The binder covered a patch of Coenzyme PQQ synthesis D from Thermoanaerobacterium where the edge of a sheet runs alongside helices, a surface of exposed backbone, hydrophobic side chains and scattered charges. Binding was judged in silico throughout, so every structure and outcome here is a prediction and none was measured.

Target sequence: MRYKKNNYVFIRKENDEEYLLYNSKKNETLLMNDIGYIIFEFAIKYENLDDIIYNVCKFTGDDIDSAKYTIKNFIDELIDKEIIIKVEKYE

Starting nanobody, numbered sequentially along the chain: EVQLVESGGGLVQTGDSLRLSCAASGSISSKASMAWFRQAPGKQRELVARVFSEFLFQYADFAKVRFTISRDTAKQTVYLQMSSLRPEDTAVYYCAVDQNRKTYWGQGTQVTVSS

Here is the predicted structure of the unmutated complex.
Amino acid sequence: MRYKKNNYVFIRKENDEEYLLYNSKKNETLLMNDIGYIIFEFAIKYENLDDIIYNVCKFTGDDIDSAKYTIKNFIDELIDKEIIIKVEKYE
Amino acid sequence: EVQLVESGGGLVQTGDSLRLSCAASGSISSKASMAWFRQAPGKQRELVARVFSEFLFQYADFAKVRFTISRDTAKQTVYLQMSSLRPEDTAVYYCAVDQNRKTYWGQGTQVTVSS
């Protein structure tokens, strides 16, 4: 399972800890912190949930069993907010 | 079935800081969002800030530099840290929880900022 950023979502780094997300379809601006951005970037980069969780935890130093549901729940939130979409096939 | 109790409001001076708290009773989903709204006399209620998760937030333009929303999920409590307060911040501040397509509101806490 693979994800990509929605084309109408734009992200701007504001500082070392904060990123603005602008959803041009919803005309909605959200603030994402640095760890949220890491989860977002790795969700786009890796091909399945297990690899995403593994690499986020390797980056953060968190224990996988302690953090996996938090990471999964945030990926679900990114999908819910239409920040990322699933990519199942390419034609 | 969710009840919300705000606290921390009061009378302060321009430039002061104030921390609002809102504790929820009842069951709150991990997917719920919690927010602060405010309403000044003669104005419509407006969003101040919302927390969707420990990673994702929303702020009104007037709030994004001076106010910080945070949540303690274990205590089911949302906070609003307000700094550099101005007379135009005078309002009743309301806590809100959104879950299951329903919004629950607190009774509000008055914040008054004097010159």

The nanobody engaged through CDR2, where F55 and F57 paired their backbones with target N33 and L31. Each candidate was compared with the template, the best design up to that point.

The first candidate combined S53→R and F57→V. Binder S53 had hydrogen-bonded to target E77, and F57 had paired with the strand at target L31. The result was a large predicted loss, with no reliable placement of the nanobody. Arginine might have complemented the glutamate but perhaps lacked room, while valine offered less surface than the ring.

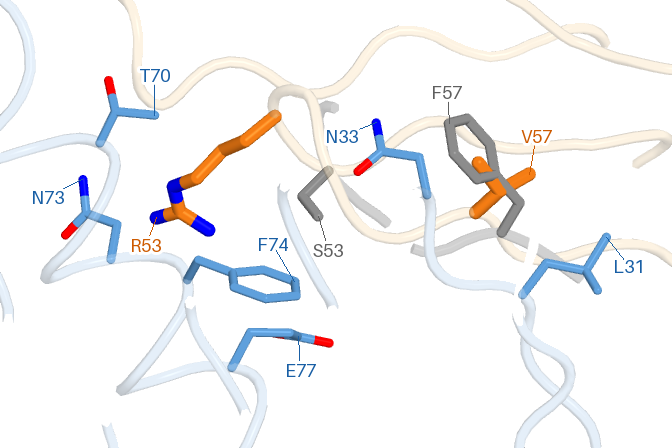
S53→R and F57→V near target E77 and L31, with old side chains gray, new ones orange and target residues blue. Here and below, any dashes link polar atoms that lie close in one sampled model; a bond that most other predictions lack is treated as absent in the text.

F55→I, L56→S and F57→Y changed the middle of CDR2. F55 had nestled among target N33, I35, G36, I39, T70 and F74, L56 had touched target L30, M32, E77 and K81, and F57 had paired with target L31. The set was predicted to weaken binding and left the pose uncertain. The smaller side chains at 55 and 56 probably buried less hydrophobic surface.

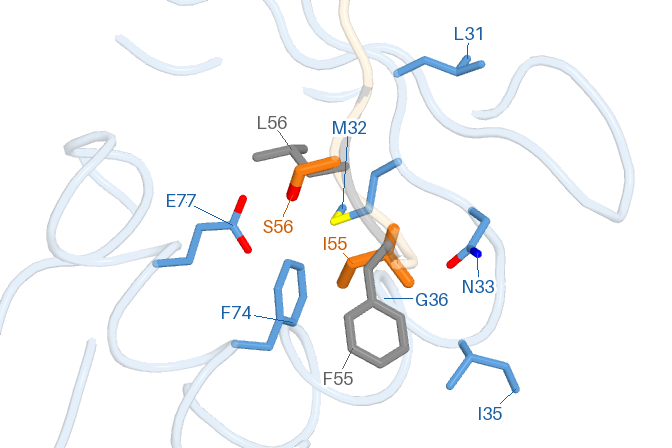
F55→I and L56→S overlaid on the template's pose, near target M32, I35 and F74.

Next came F52→Y, F57→W and Q58→E. F52 had rested on target L30 and K81, F57 had made its backbone bond to target L31, and Q58 had touched target L30. Together they were predicted to strengthen binding, and all three entered the template. W57 kept the backbone pairing and spread over target E18, L31, M32 and N33, while L56 reached target I83. Y52 and E58 retained the old contacts, although E58 placed a negative charge near target E28. The broad indole was a plausible source of the gain, but its effect was not isolated.

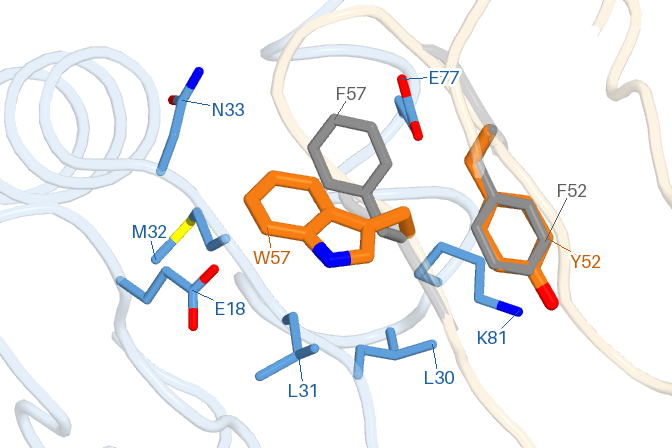
F57→W and F52→Y with target E18, L30, L31, M32, N33 and K81.

E54→P and W57→A replaced a residue with a backbone hydrogen bond to target N33 and the indole lying across the strand. Predicted binding weakened sharply, and no dependable pose emerged. Proline restricts the backbone and lacks an amide hydrogen, so it may have distorted the loop, while alanine could cover little of the indole's footprint.

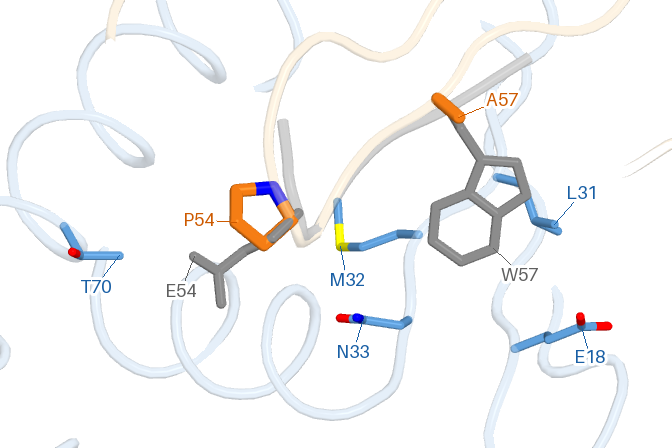
W57→A and E54→P near target E18, L31 and N33.

Another candidate paired L56→M with E58→W. The leucine had contacted target L30, M32, E77 and I83, and the glutamate had lain against target L30, close to E28. A large predicted loss followed, with the complex poorly defined. Removing the like charge was evidently not enough, perhaps because tryptophan was too bulky or flexible methionine fitted less snugly.

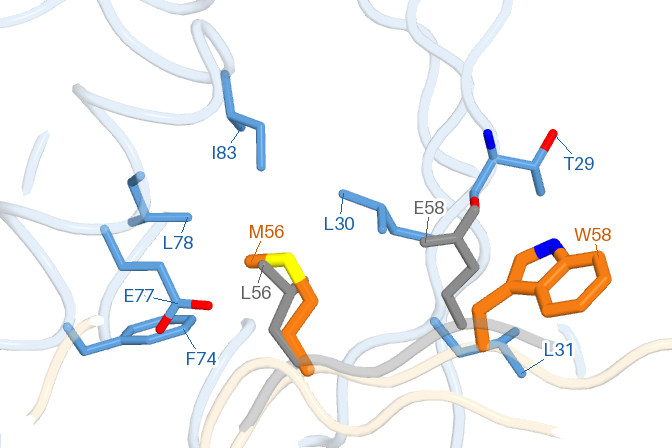
L56→M and E58→W near target L30, F74 and I83.

F55→I returned with Y59→G, altering the ring set among the target's helices and a tyrosine resting on target L31. This was predicted to weaken binding greatly and gave no trustworthy pose. Branched isoleucine may have fitted poorly where a flat ring had lain, and glycine left no side chain to cover L31.

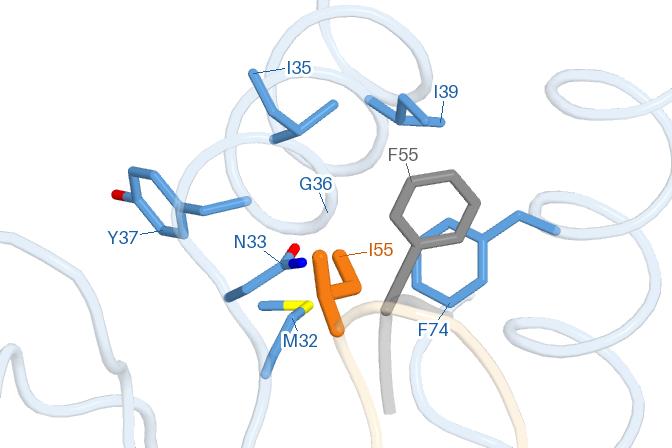
F55→I overlaid on the template's pose, among target I35, G36, I39 and F74.

Y52→E and L56→F acted on the ring touching target L30 and K81 and the leucine beside target L30 and M32. The predicted loss was large, and the nanobody found no settled position. Glutamate could in principle pair with K81, but it probably sacrificed nonpolar packing, and phenylalanine may have crowded the leucine's space.

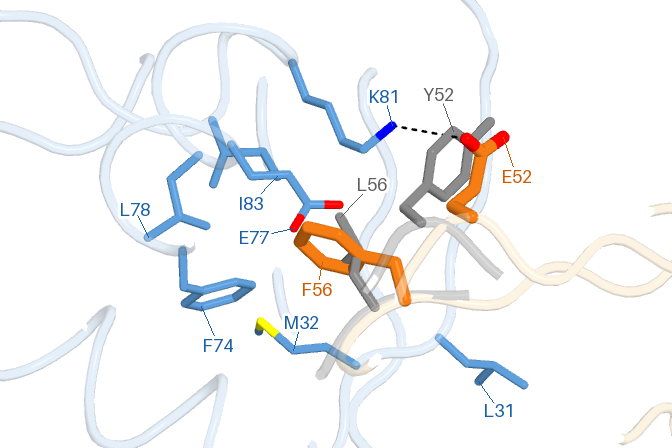
L56→F and Y52→E near target M32, F74 and K81.

S53→L and E54→D changed the serine bonded to target E77 and the glutamate whose backbone met target N33. Predicted binding fell steeply, without a credible pose. Leucine may have been unwelcome beside the carboxylate, and aspartate, though similar in charge to glutamate, may have favored another loop shape.

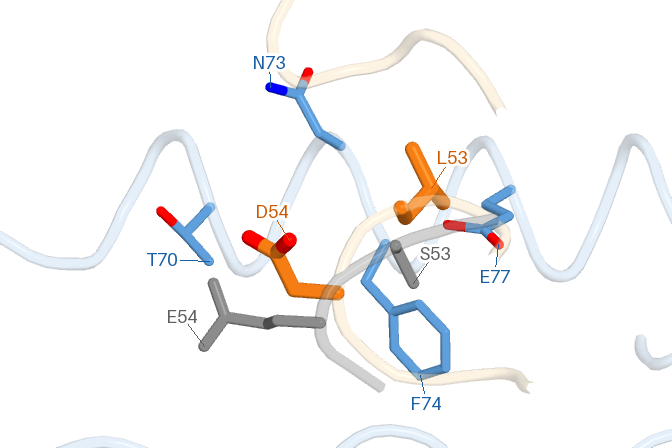
S53→L and E54→D overlaid on the template's pose, near target N73, F74 and E77.

S53→Y, L56→K and Y59→V were then combined. The old residues had bonded to target E77, packed beside target L30 and M32, and covered target L31, respectively. The candidate was predicted to bind far more weakly, and its placement was unresolved. A charge in the leucine's largely hydrophobic site was one likely cost, and the bulk of tyrosine at 53 another.

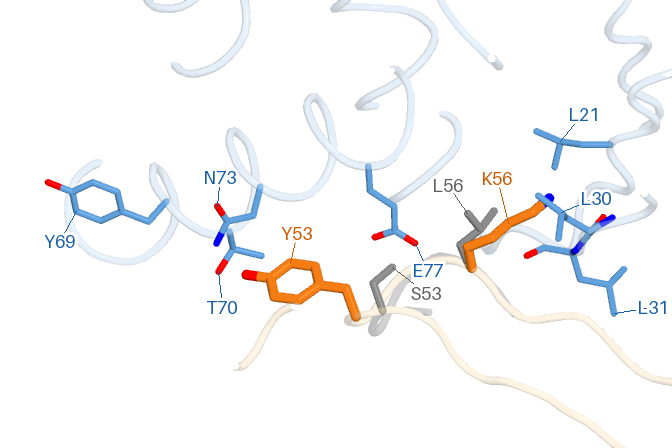
L56→K and S53→Y overlaid on the template's pose, near target L30, N73 and E77.

The same three contacts were altered by S53→D, L56→I and Y59→R. This too brought a large predicted loss and no clear binding mode. Aspartate could have repelled target E77, while isoleucine, branching closer to the backbone, need not fit a site that suits leucine.

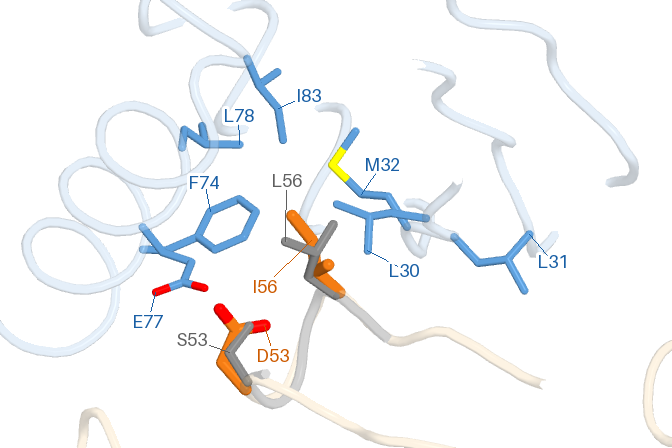
L56→I and S53→D near target L30, M32 and E77.

S30→N changed a CDR1 serine that only grazed target N73, and F55→R replaced the ring beside target I35, I39 and F74. The pair was predicted to weaken binding severely, leaving no convincing pose. Burying a charged group among those nonpolar side chains seemed the likelier cause.

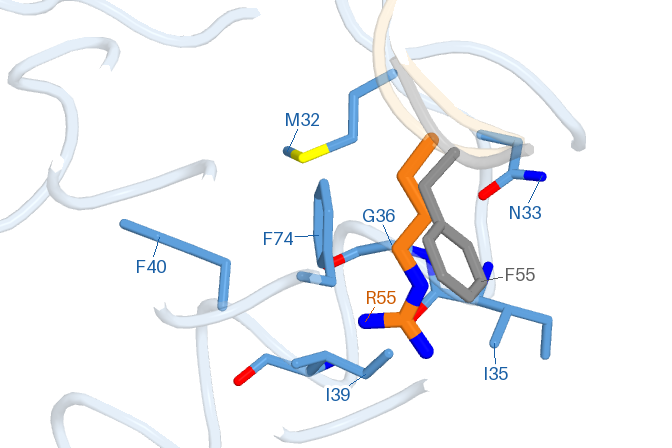
F55→R overlaid on the template's pose, among target I35, I39 and F74.

A32→G and S53→N involved a CDR1 alanine with no consistent target contact and the serine bonded to target E77. They produced a predicted gain and were carried forward. G32 still made no lasting contact, while N53 gave up the E77 bond and lay against target F74. L56 shifted from target E77 and I83 toward F74, and F55 added packing on target N33. Y52 left target L30 and in this template hydrogen-bonded to target K81. The serine's bond was thus dispensable. A compact, neutral amide may have let the loop settle differently, though glycine could also have contributed.

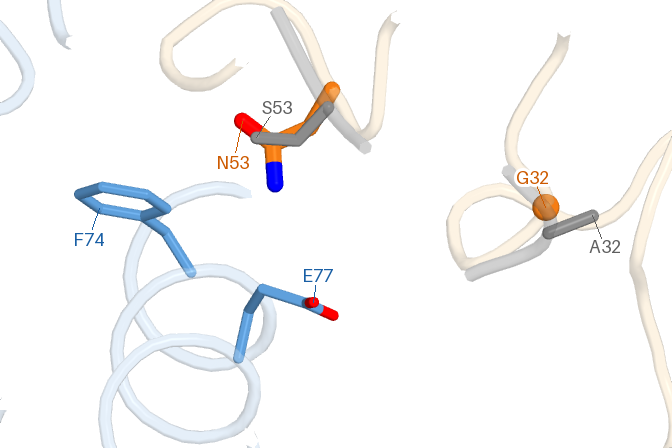
S53→N and A32→G with target F74 and E77.

On this template, Y52→N, F55→I and L56→F replaced the tyrosine bonded to target K81 and the two hydrophobic residues meeting target F74. The outcome was a large predicted loss with an undetermined pose. Asparagine was probably too short to reproduce the tyrosine's contacts, and moving the ring from 55 to 56 apparently did not compensate.

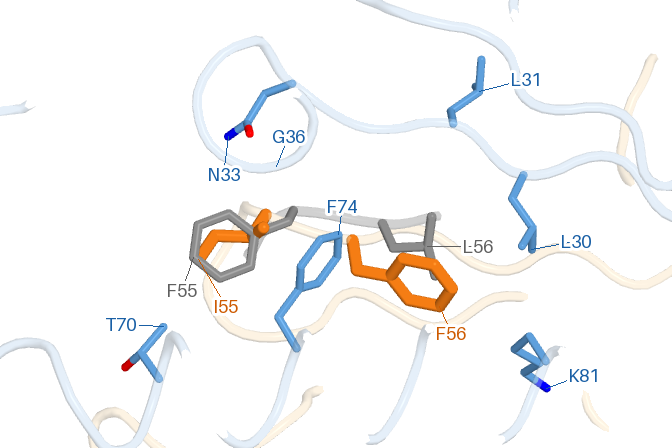
F55→I and L56→F near target L30, G36 and F74.

F55→S and W57→F changed the rings lying against the target's helices and across its strand. Predicted binding was much weaker, and no pose could be trusted. Phenylalanine at 57 had supported the starting pose, so suspicion fell mainly on serine leaving the hydrophobic site at 55 unfilled.

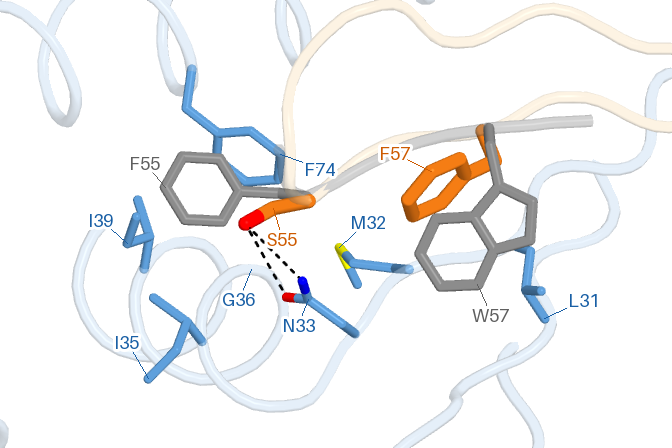
F55→S and W57→F near target L31, N33, I35 and F74.

L56→P, W57→F and Y59→G altered the residues that together covered target L30 through N33. They were predicted to weaken binding markedly, with no well-defined complex. Proline may have disturbed the backbone pairing on either side of it, while the other substitutions stripped away packing surface.

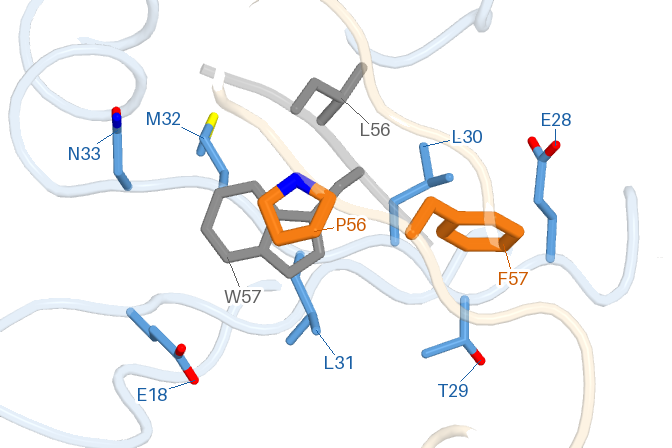
W57→F and L56→P overlaid on the template's pose, along target E28 to N33.

S30→G removed a side chain that by now hydrogen-bonded to target N73, and R101→G removed a CDR3 arginine with no regular target contact. The pair was predicted to strengthen binding and became part of the template. Neither glycine touched the target consistently, so the contacts did not explain the gain.

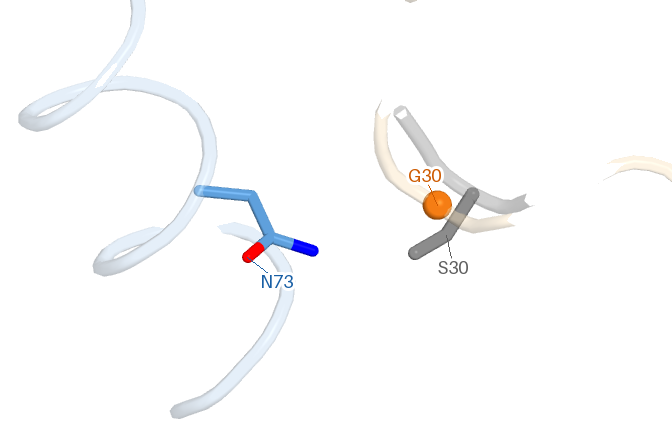
S30→G beside target N73.

K31→T and L56→G followed. Binder K31 had packed on target N73 and formed a salt bridge with target D76, while L56 had touched target L30, M32 and F74. The predicted loss was large, although a pose persisted. T31 only brushed N73, and G56 made marginal contact with target L31, M32 and F74. Binder N53 left F74, and Y52 exchanged its hydrogen bond to target K81 for packing on L30 and F74. E58 moved away from target E28 into a salt bridge with K81. That new pairing apparently could not offset losing both the leucine's packing and the D76 bridge.

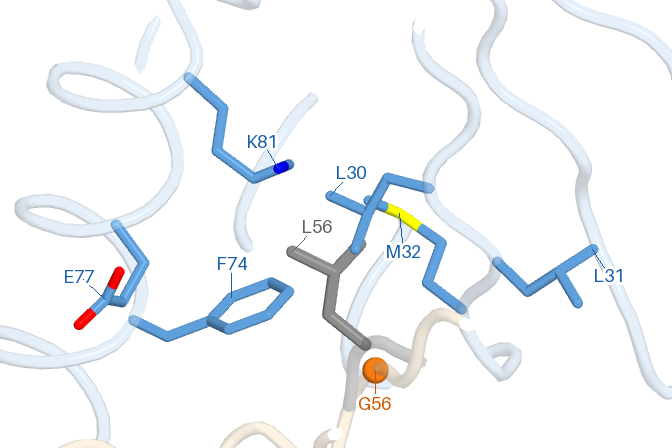
L56→G with target L30, M32 and F74.

Y52→D and Y59→F changed the tyrosines that contacted target K81 and L31. A large predicted loss resulted, with no secure pose. Phenylalanine kept the ring at 59, so the likelier problem was aspartate, which lacked the tyrosine's reach and brought a charge near target E77.

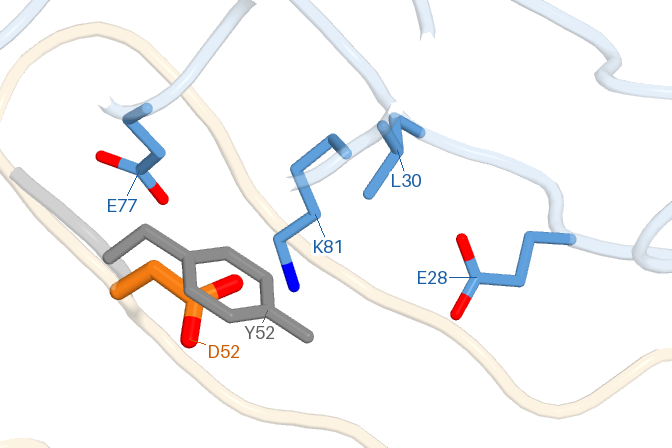
Y52→D near target L30, E77 and K81.

The best design overall carried S30→G, A32→G, F52→Y, S53→N, F57→W, Q58→E and R101→G. It had a confidently modelled interface and was predicted to bind far more strongly than the starting nanobody.

Its sequence: EVQLVESGGGLVQTGDSLRLSCAASGSISGKGSMAWFRQAPGKQRELVARVYNEFLWEYADFAKVRFTISRDTAKQTVYLQMSSLRPEDTAVYYCAVDQNGKTYWGQGTQVTVSS

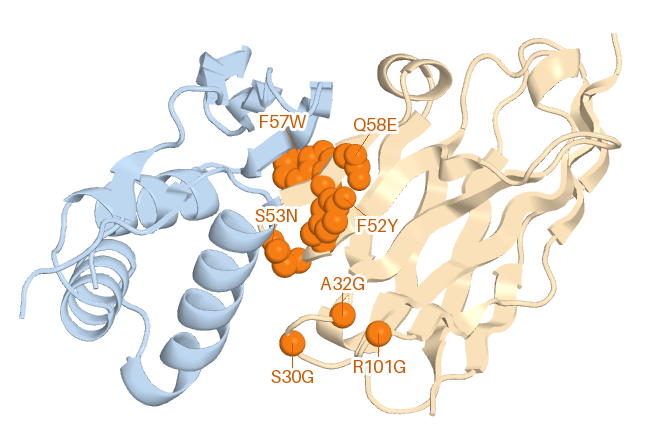
The whole final complex, with the target pale blue, the binder pale orange and side chains that differ from the start as orange spheres.

The predictions favored a CDR2 that paired its backbone with target L31 and N33 and presented closely fitting hydrophobic side chains. Those were phenylalanine at binder position 55 against target I35, G36, I39, T70 and F74, leucine at 56 against target L30, M32 and F74, and tryptophan at 57 across the strand. Around that core, they favored Y52 at target K81, a compact neutral residue at 53, Y59 over target L31 and K31 opposite target D76. E54 kept its backbone bond to target N33, and E58 was tolerated despite nearby target E28.

The predictions disfavored proline within CDR2, small or charged residues at 55 and 56, acids at 52 and 53, and bulky residues at 53. Even hydrophobic replacements at 55 and 56 appeared only in candidates with predicted losses. Because every candidate combined substitutions, these preferences remained inferences about individual positions.